# Stepwise substitutions in a minibinder against a DUF2987 protein

The target was a DUF2987 domain-containing protein from Paraferrimonas, possibly a single domain of it.

Target sequence: MKTTLIGLALIGASFSSAAGTFSLEYGGFYDRLNGLKKAEVNMVEVAFYVRPRASASCELNQVNLVVKKQDTQRTELMIGPDNALLLPFDRQLKSDRALVELDLDGDESSCALAISVQSKPLINPSVDSVWLEQLYQQLDKVYAQYAGFPMKYFRPEAKGLTLLNSSDSDISIESRQRLLSLPAGGQLQLTKQELAEIKPFQVTPSKFKATAWY

Starting minibinder: MDDDFLSPYPNFNIVQLAAADDDDDDEEEEAVNPNLPDFVIYYLRRDDDGKKIISFFFVPLPPL

Computed backbone of the complex, before any changes:
């Protein structure tokens, strides 16, 4: 019995769902959001997710925005689907060196911040070639903005788009030349040239997104 | 045999959150995602109360 407790002490601190807090400087989030704003796009968003590593556990219990001036000001932030961090866009928070405080349960070394430049959630469930081509151009503008001068003139060109289907239904996509499949929980990559050839298809709006394919 | 954070979305930049008491060097540059045109650099510091604070920023990849 005593030996088991000693052995579990090496795992036991991680074994119990001990509460842990991690703080990230708001400035990193602000810089990504600000680049998006400067690109002057309307189809693209930046999303920040707290995700588990592999088959580990990573429970996000609370997110606080912390500003330490005369007194510590702590404001609870909303958590979106898939543990999305819903952050304000405010340069003063960067100037004040605000912290985004994460309250995590589980194995802390198994959590990560995942950062995505992606299409905004669809309102209209119909996706067509016009939407795809416009999204490609806007994603290109966003990454040009992130690259900045002079790198924006030397950066790679995206090959096309990656379509991501998180719904439970397969999606058949017809192009001028072939029939494509976007499986449930899967992805499909379309070249820039293919985008113009895509016939309208239907998606579940909250379960579909697209990213640049580099 | 892919390790690390296998994501259904290959287009993530990843910032690993280290354990609170991990004194291992977290100043190393994160692995480059070959499907993205930039990468993230992050590092750990401690505040006056000993709390761990992560800073991060993005760097464009040089052209090939």
């Amino acid at each position: 019995m005593k030996t088991t407790l000693i052995g579990l002490a090496l795992i036991g601190a991680s074994f119990s769902s001990a509460a842990g807090t991690f703080s990230l400087e708001y400035g990193g989030f602000y810089d990504r959001l600000n680049g998006l704003k400067k690109a002057e796009v309307n189809m693209v968003e930046v999303a920040f997710y707290v995700r588990p590593r592999a088959s580990a556990s990573c429970e996000l219990n609370q997110v606080n925005l912390v500003v330490k001036k005369q007194d510590t000001q702590r404001t609870e932030l909303m958590i979106g689907p898939d543990n999305a961090l819903l952050l304000p866009f405010d340069r003063q928070l960067k100037s004040d060196r605000a912290l985004v405080e994460l309250d995590l349960d589980g194995d802390e070394s198994s959590c990560a911040l995942a950062i995505s430049v992606q299409s905004k959630p669809l309102i209209n469930p119909s996706v067509d070639s016009v939407w795809l081509e416009q999204l490609y151009q806007q994603l290109d503008k966003v990454y040009a903005q992130y690259a900045g001068f002079p790198m924006k003139y030397f950066r790679p060109e995206a090959k096309g788009l990656t379509l991501l289907n998180s719904s439970d239904s397969d999606i058949s996509i017809e192009s001028r030349q072939r029939l494509l499949s976007l499986p449930a929980g899967g992805q499909l990559q379309l070249t820039k040239q293919e985008l113009a050839e895509i016939k309208p298809f239907q998606v579940t709006p909250s379960k579909f997104k697209a990213t640049a394919w580099y | 045999m892919d390790d690390d954070f296998l994501s259904p979305y290959p287009n993530f930049n990843i910032v690993q959150l280290a354990a609170a008491d991990d004194d291992d060097d977290d100043e190393e540059e994160e692995a480059v995602n070959p499907n993205l045109p930039d990468f993230v650099i992050y590092y750990l510091r401690r505040d006056d109360d000993g709390k761990k604070i992560i800073s991060f920023f993005f760097v464009p990849l040089p052209p090939l």

Every structure here was computed and every binding outcome inferred from those models, with nothing measured.

## The first strand and the loop before it

Step 1 combined p.Pro8Leu and p.Asn13His. Binder Pro8, in a loop, had no steady target contact, while Asn13, in the first strand, hydrogen-bonded to target Arg32 and paired backbones with Ile115. The design came out ahead in the prediction and became the running best. Leu8 packed against target Arg53 and Ala54, and His13 kept the backbone pairing but lost the Arg32 bond. Binder Tyr9 and Asn11 also gained hydrogen bonds. Closer seating of the loop may have helped, though neither substitution was tested alone.

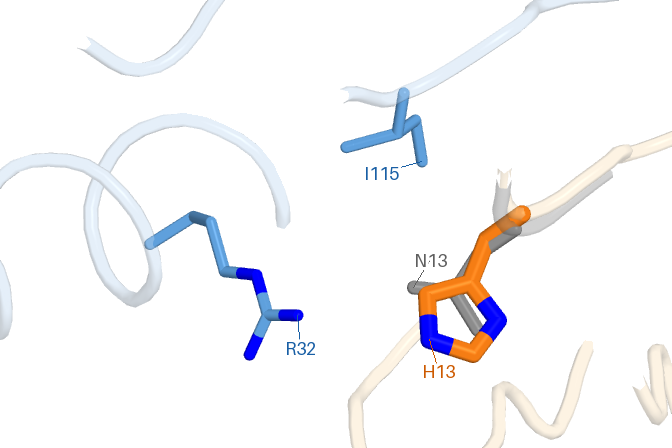
The p.Asn13His site with target Arg32 and Ile115, showing the old side chain in gray, the new one in orange and target residues in blue. These views use one predicted model apiece and draw its polar contacts as dashes; the text goes by what most predictions agree on, which may be fewer bonds.

Step 2 made p.Ile14Leu at a strand residue that rested on target Ala114. The modelled interaction got weaker, and the substitution was dropped. Leu14 still touched Ala114, but binder Asp4 lost its salt bridge to target Arg53, and Phe5 lost contact with target Pro52 and Cys111. Isoleucine's beta-branching favors strands and may have helped position the neighboring loop.

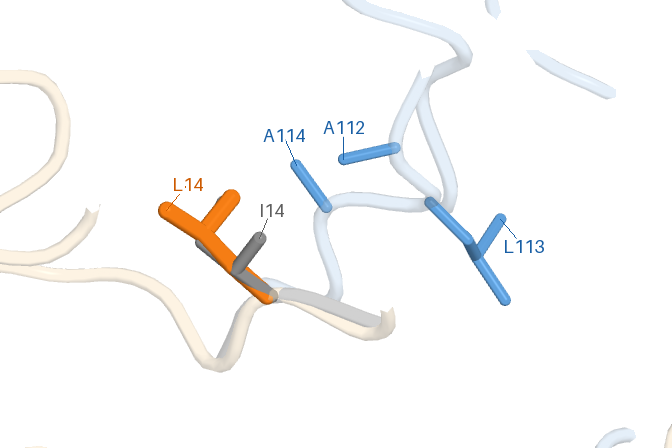
The p.Ile14Leu site with target Ala112, Leu113 and Ala114.

## The third and fourth strands

Step 3 paired p.Lys52Ser with p.Ile54Tyr in the fourth strand. Binder Lys52 had packed against target Phe22, paired backbones with Ser23 and formed a salt bridge with Glu108. Binder Ile54 had paired with target Ser23 and Glu25 and lain against Leu24. A large predicted loss followed, and both were discarded. The complex could not be placed with confidence, so its new contacts were unreliable. The lost charge, the bulky ring or both may have upset the strand pairing.

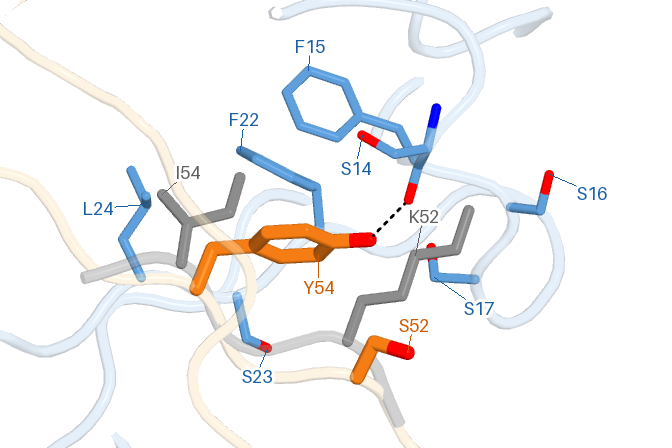
The p.Lys52Ser and p.Ile54Tyr sites with target Ser14 to Ser17 and Phe22 to Leu24.

Step 4 tried p.Arg45Tyr in the third strand, where the arginine formed a salt bridge with target Glu25 but sat near the like-charged Arg97. The prediction was essentially unchanged, and Arg45 stayed. Tyr45 hydrogen-bonded to Glu25, so giving up the salt bridge may have been offset by relief from repulsion.

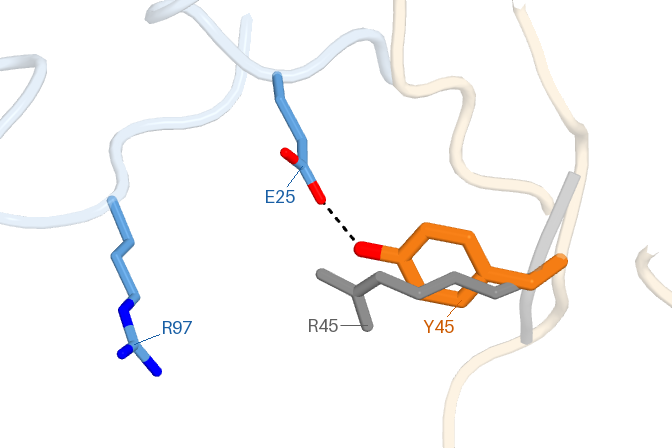
The p.Arg45Tyr site with target Glu25 and Arg97.

## Loop, helix and strand contacts

Step 5 brought together p.Phe12Glu, p.Asp21Gln and p.Ile53Val. Binder Phe12, in the loop, had packed against target Tyr49, Ala114, Ile115 and Ser116. Asp21, in the first helix, had no lasting contact, and Ile53, in the fourth strand, touched target Leu99. The variant outperformed the running best in silico and replaced it. Glu12 formed salt bridges with target Arg51 and Lys209 while still touching Ala114 and Ser116. Gln21 grazed target Phe22 and Glu108, and Val53 met Ser23, Leu24 and Leu99. Matching an acid to a basic patch was a plausible benefit, but its share could not be separated.

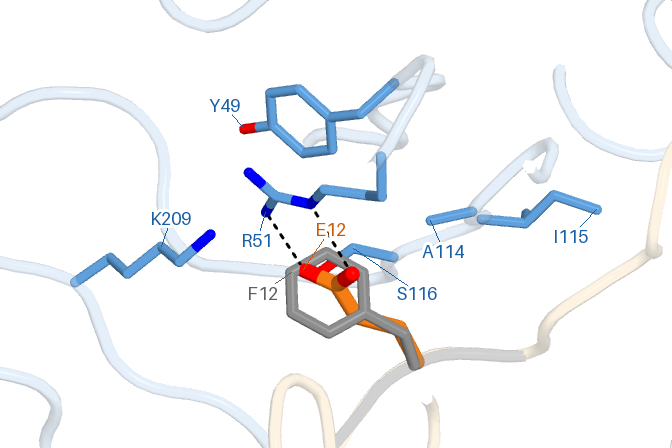
The p.Phe12Glu site with target Tyr49, Arg51, Ala114 to Ser116 and Lys209.

Step 6 introduced p.Leu8Gln, replacing the leucine that lay against target Arg53 and Ala54. It finished about level in the prediction, so Leu8 was retained. Gln8 touched only Ala54, and binder Tyr9 lost its packing against target Pro52. Position 8 apparently did not require a hydrophobic side chain.

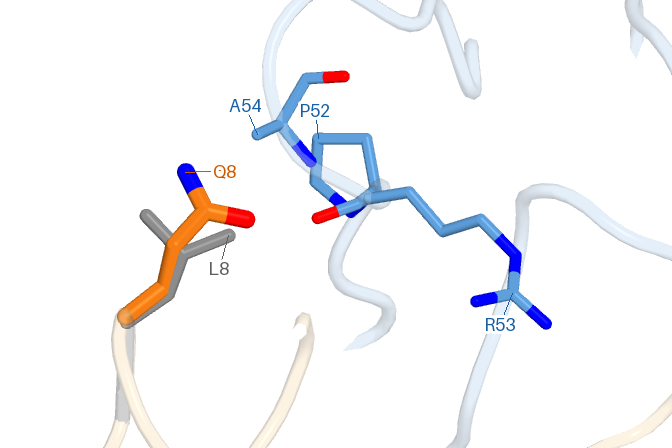
The p.Leu8Gln site with target Pro52, Arg53 and Ala54.

## The hydrophobic face of the fourth strand

Step 7 joined p.Ile54Val to p.Phe58Ala. Binder Ile54 had covered target Leu24 while pairing with the neighboring backbone, and Phe58 had packed against target Arg32 and Ile115. The design came out far behind in the prediction and was set aside. Val54 preserved the pairing and touched target Phe22 and Leu24, but Ala58 reached only Arg32. Binder Asp4, Phe5 and Leu8 also lost hold of target Arg53. Removing the ring from Ile115 was a likely cost, although the valine may have contributed.

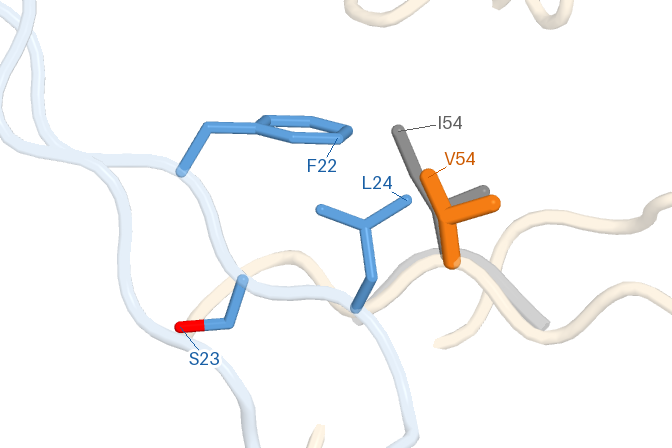
The p.Ile54Val site with target Phe22, Ser23 and Leu24.

Step 8 combined p.Pro37Gln and p.Phe56Leu. Binder Pro37, in a loop, had rested on target Tyr143 and Tyr214, and Phe56 had spanned target Leu24, Gly28, Phe29, Leu113 and Ile115. Together they were expected to hurt badly, and neither was kept. Gln37 held both tyrosines, added target Arg155 and hydrogen-bonded to the Pro156 backbone, whereas Leu56 retained only Leu24 and Phe29. Leucine probably underfilled this hydrophobic site, though losing proline's rigidity could also have mattered.

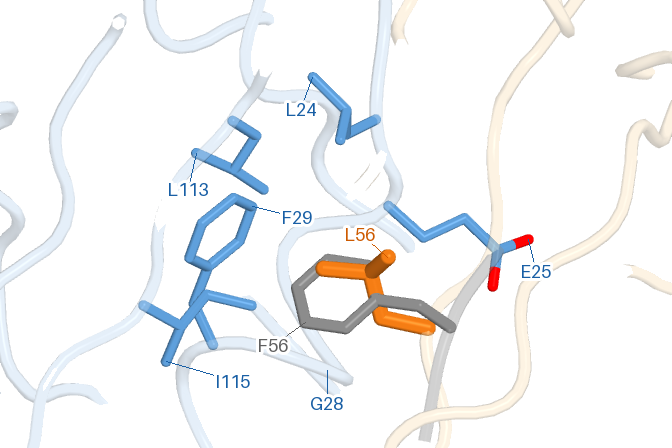
The p.Phe56Leu site with target Leu24, Gly28, Phe29, Leu113 and Ile115.

## Around target Arg53

Step 9 placed p.Ile14Arg at the isoleucine covering target Ala114. This underperformed in silico, leaving the running best as it was. Arg14 packed against target Ala112 and brought its positive charge near Arg53, which lost its contacts with binder Phe5 and Leu8. Repulsion probably played a part, but neutral leucine had also fallen behind, suggesting that isoleucine's shape mattered too.

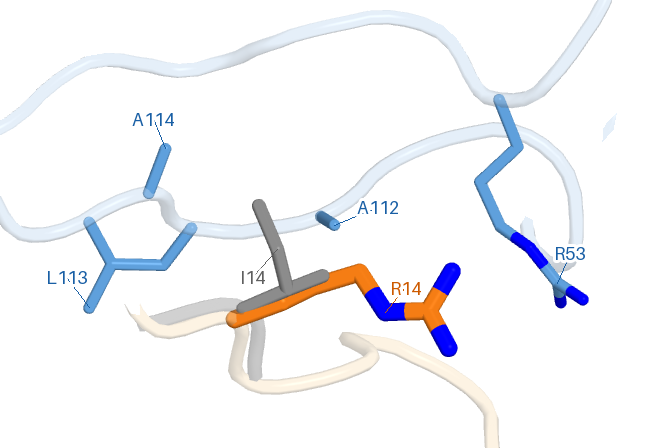
The p.Ile14Arg site with target Arg53 and Ala112 to Ala114.

Step 10 made p.Gln16Asp in the first strand, where the glutamine hydrogen-bonded to target Arg53. The modelled interaction got stronger, and this became the running best. Asp16 formed a salt bridge with the same arginine. Binder Phe5, His13 and Gln21 gained packing, while Val15 lost its packing against target Leu113. As a lone substitution, it pointed to the value of a negative charge beside Arg53.

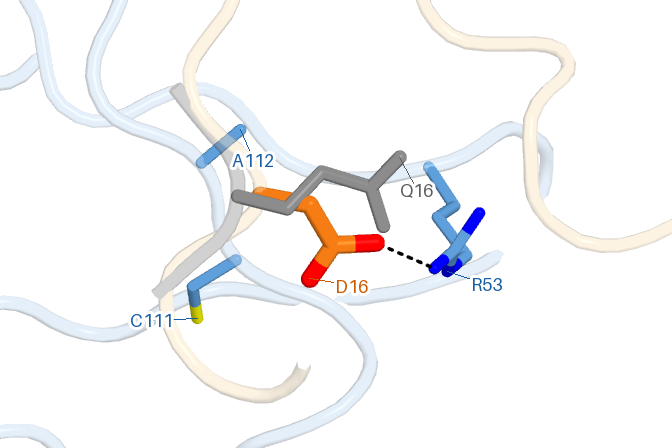
The p.Gln16Asp site with target Arg53, Cys111 and Ala112.

## Flanking strands, loops and helix

Step 11 tested p.Asp47Gln in the third strand, at an aspartate that formed a salt bridge with target Lys68. The result was a large predicted loss, and Asp47 stayed. Gln47 found no steady partner. The charge pair seemed important, even though binder Asp49 also engaged that lysine.

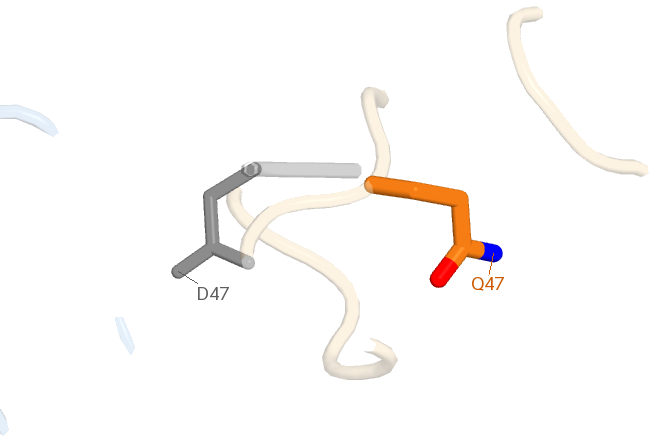
The p.Asp47Gln site, with the old binder laid onto the new pose and no target residue near enough to draw.

Step 12 combined p.Gln21Lys, p.Leu36Phe and p.Phe58Leu. Binder Gln21 had hydrogen-bonded to the backbone of target Thr21 and packed against Phe22. Leu36, in a loop, had brushed target Tyr143 and Tyr214, and Phe58 had lain on Arg32 and Ile115. The variant underperformed by a wide margin in silico and was discarded. Lys21 only grazed Phe22, Phe36 made no stable contact, and binder Leu8 left target Arg53 and Ala54. Leu58 kept its partners and added target Tyr143 and Tyr146, so lost packing there could not explain the result. The missing Thr21 bond was one possible cause among several.

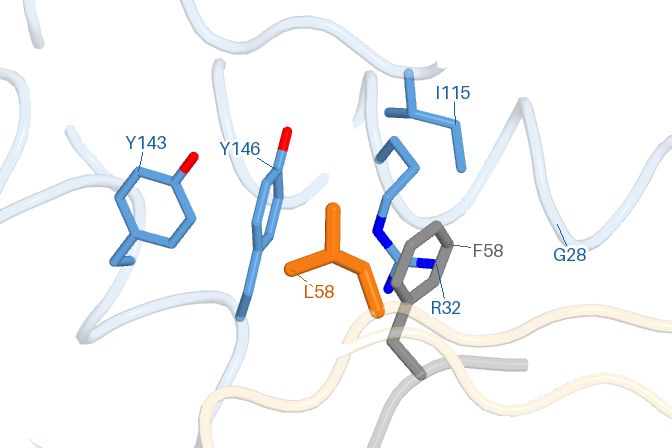
The p.Phe58Leu site with target Gly28, Arg32, Ile115, Tyr143 and Tyr146.

Step 13 made p.Leu8Glu, p.Val53Ala and p.Leu61Gln. Binder Leu8 had touched target Arg53 and Ala54, Val53 had touched Glu25 and Leu99, and Leu61, near the C-terminus, had touched Met151. The set came out behind in the prediction and was not carried forward. Glu8 met only Ala54, forming no salt bridge with Arg53. Ala53 contacted target Ser23 and Leu99, and Gln61 scarcely reached Met151. Since position 8 had tolerated glutamine, thinner hydrophobic packing at 53 or 61 was a reasonable suspect.

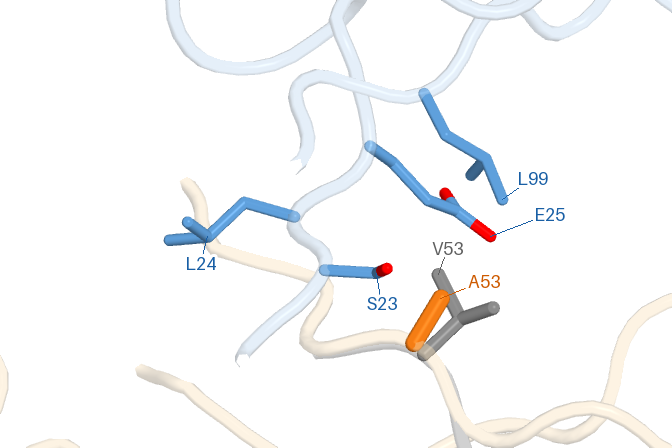
The p.Val53Ala site with target Ser23, Leu24, Glu25 and Leu99.

Step 14 tried p.Leu36Ile at the leucine skimming target Tyr143 and Tyr214. The modelled interaction held about steady, and Leu36 remained. Ile36 packed against Tyr143, and binder Asn35 gained a backbone bond to Tyr214, but His13 lost its packing on target Ile115. These small shifts may have cancelled out.

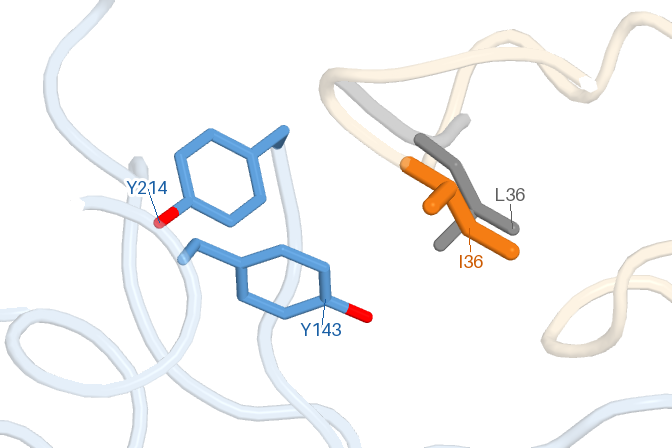
The p.Leu36Ile site with target Tyr143 and Tyr214.

Step 15 introduced p.Gln21Asn, shortening the helix residue that reached the backbone of target Thr21 and the ring of Phe22. It was expected to hurt and was dropped. Asn21 lost both contacts and merely brushed target Ser109. Glutamine seemed to combine the right reach with the right polar group, as neither aspartate nor lysine had made that hydrogen bond.

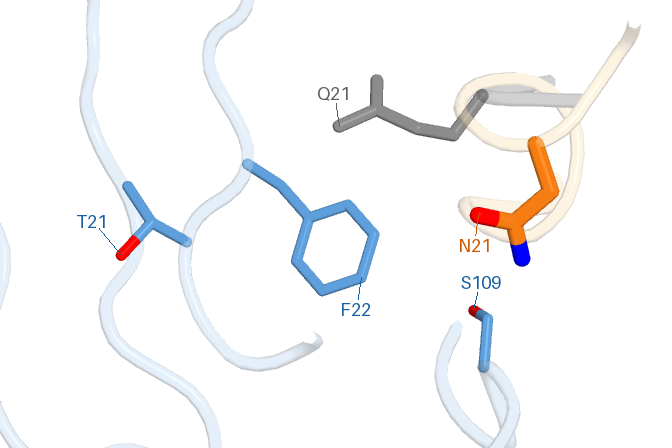
The p.Gln21Asn site with target Thr21, Phe22 and Ser109.

## The overall best design

The design from step 10 was the overall best, far ahead of the start in the prediction and with a confidently modelled interface. It carried p.Pro8Leu, p.Phe12Glu, p.Asn13His, p.Gln16Asp, p.Asp21Gln and p.Ile53Val.

Final sequence: MDDDFLSLYPNEHIVDLAAAQDDDDDEEEEAVNPNLPDFVIYYLRRDDDGKKVISFFFVPLPPL

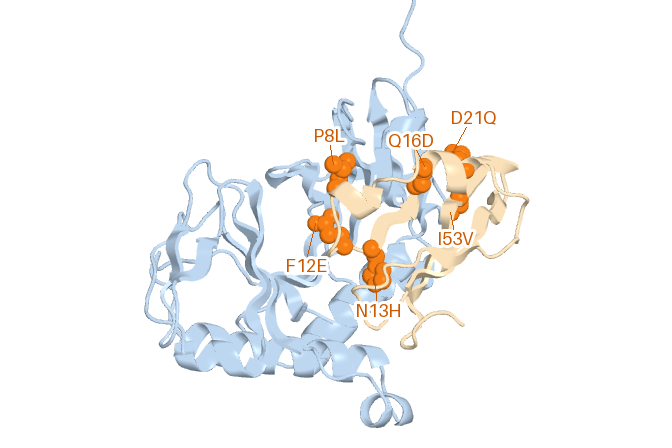
The final complex, with the target in pale blue, the binder in pale orange and side chains differing from the start as orange spheres.

## What the predictions favor

The modelled interface rested on backbone pairing, with binder residues 13, 15 and 17 along target Ile115, Leu113 and Cys111, and residue 54 along target Ser23 and Glu25. Around this frame, the predictions favored beta-branched Ile14 over target Ala114 and Gln21 reaching target Thr21. They also favored keeping Ile54, Phe56 and Phe58 on the target surface around Leu24, Phe29 and Ile115, although those positions were only changed in combinations.

Acidic binder residues suited the target's basic side chains: Asp16 for Arg53, Asp47 for Lys68 and, with less direct evidence, Glu12 for Arg51 and Lys209. Binder positions 8, 36 and 45 each tolerated an alternative.

The predictions argued against a positive charge near target Arg53, neutralizing binder Asp47, shortening Gln21 and, more tentatively, shrinking the hydrophobic side chains of the fourth strand.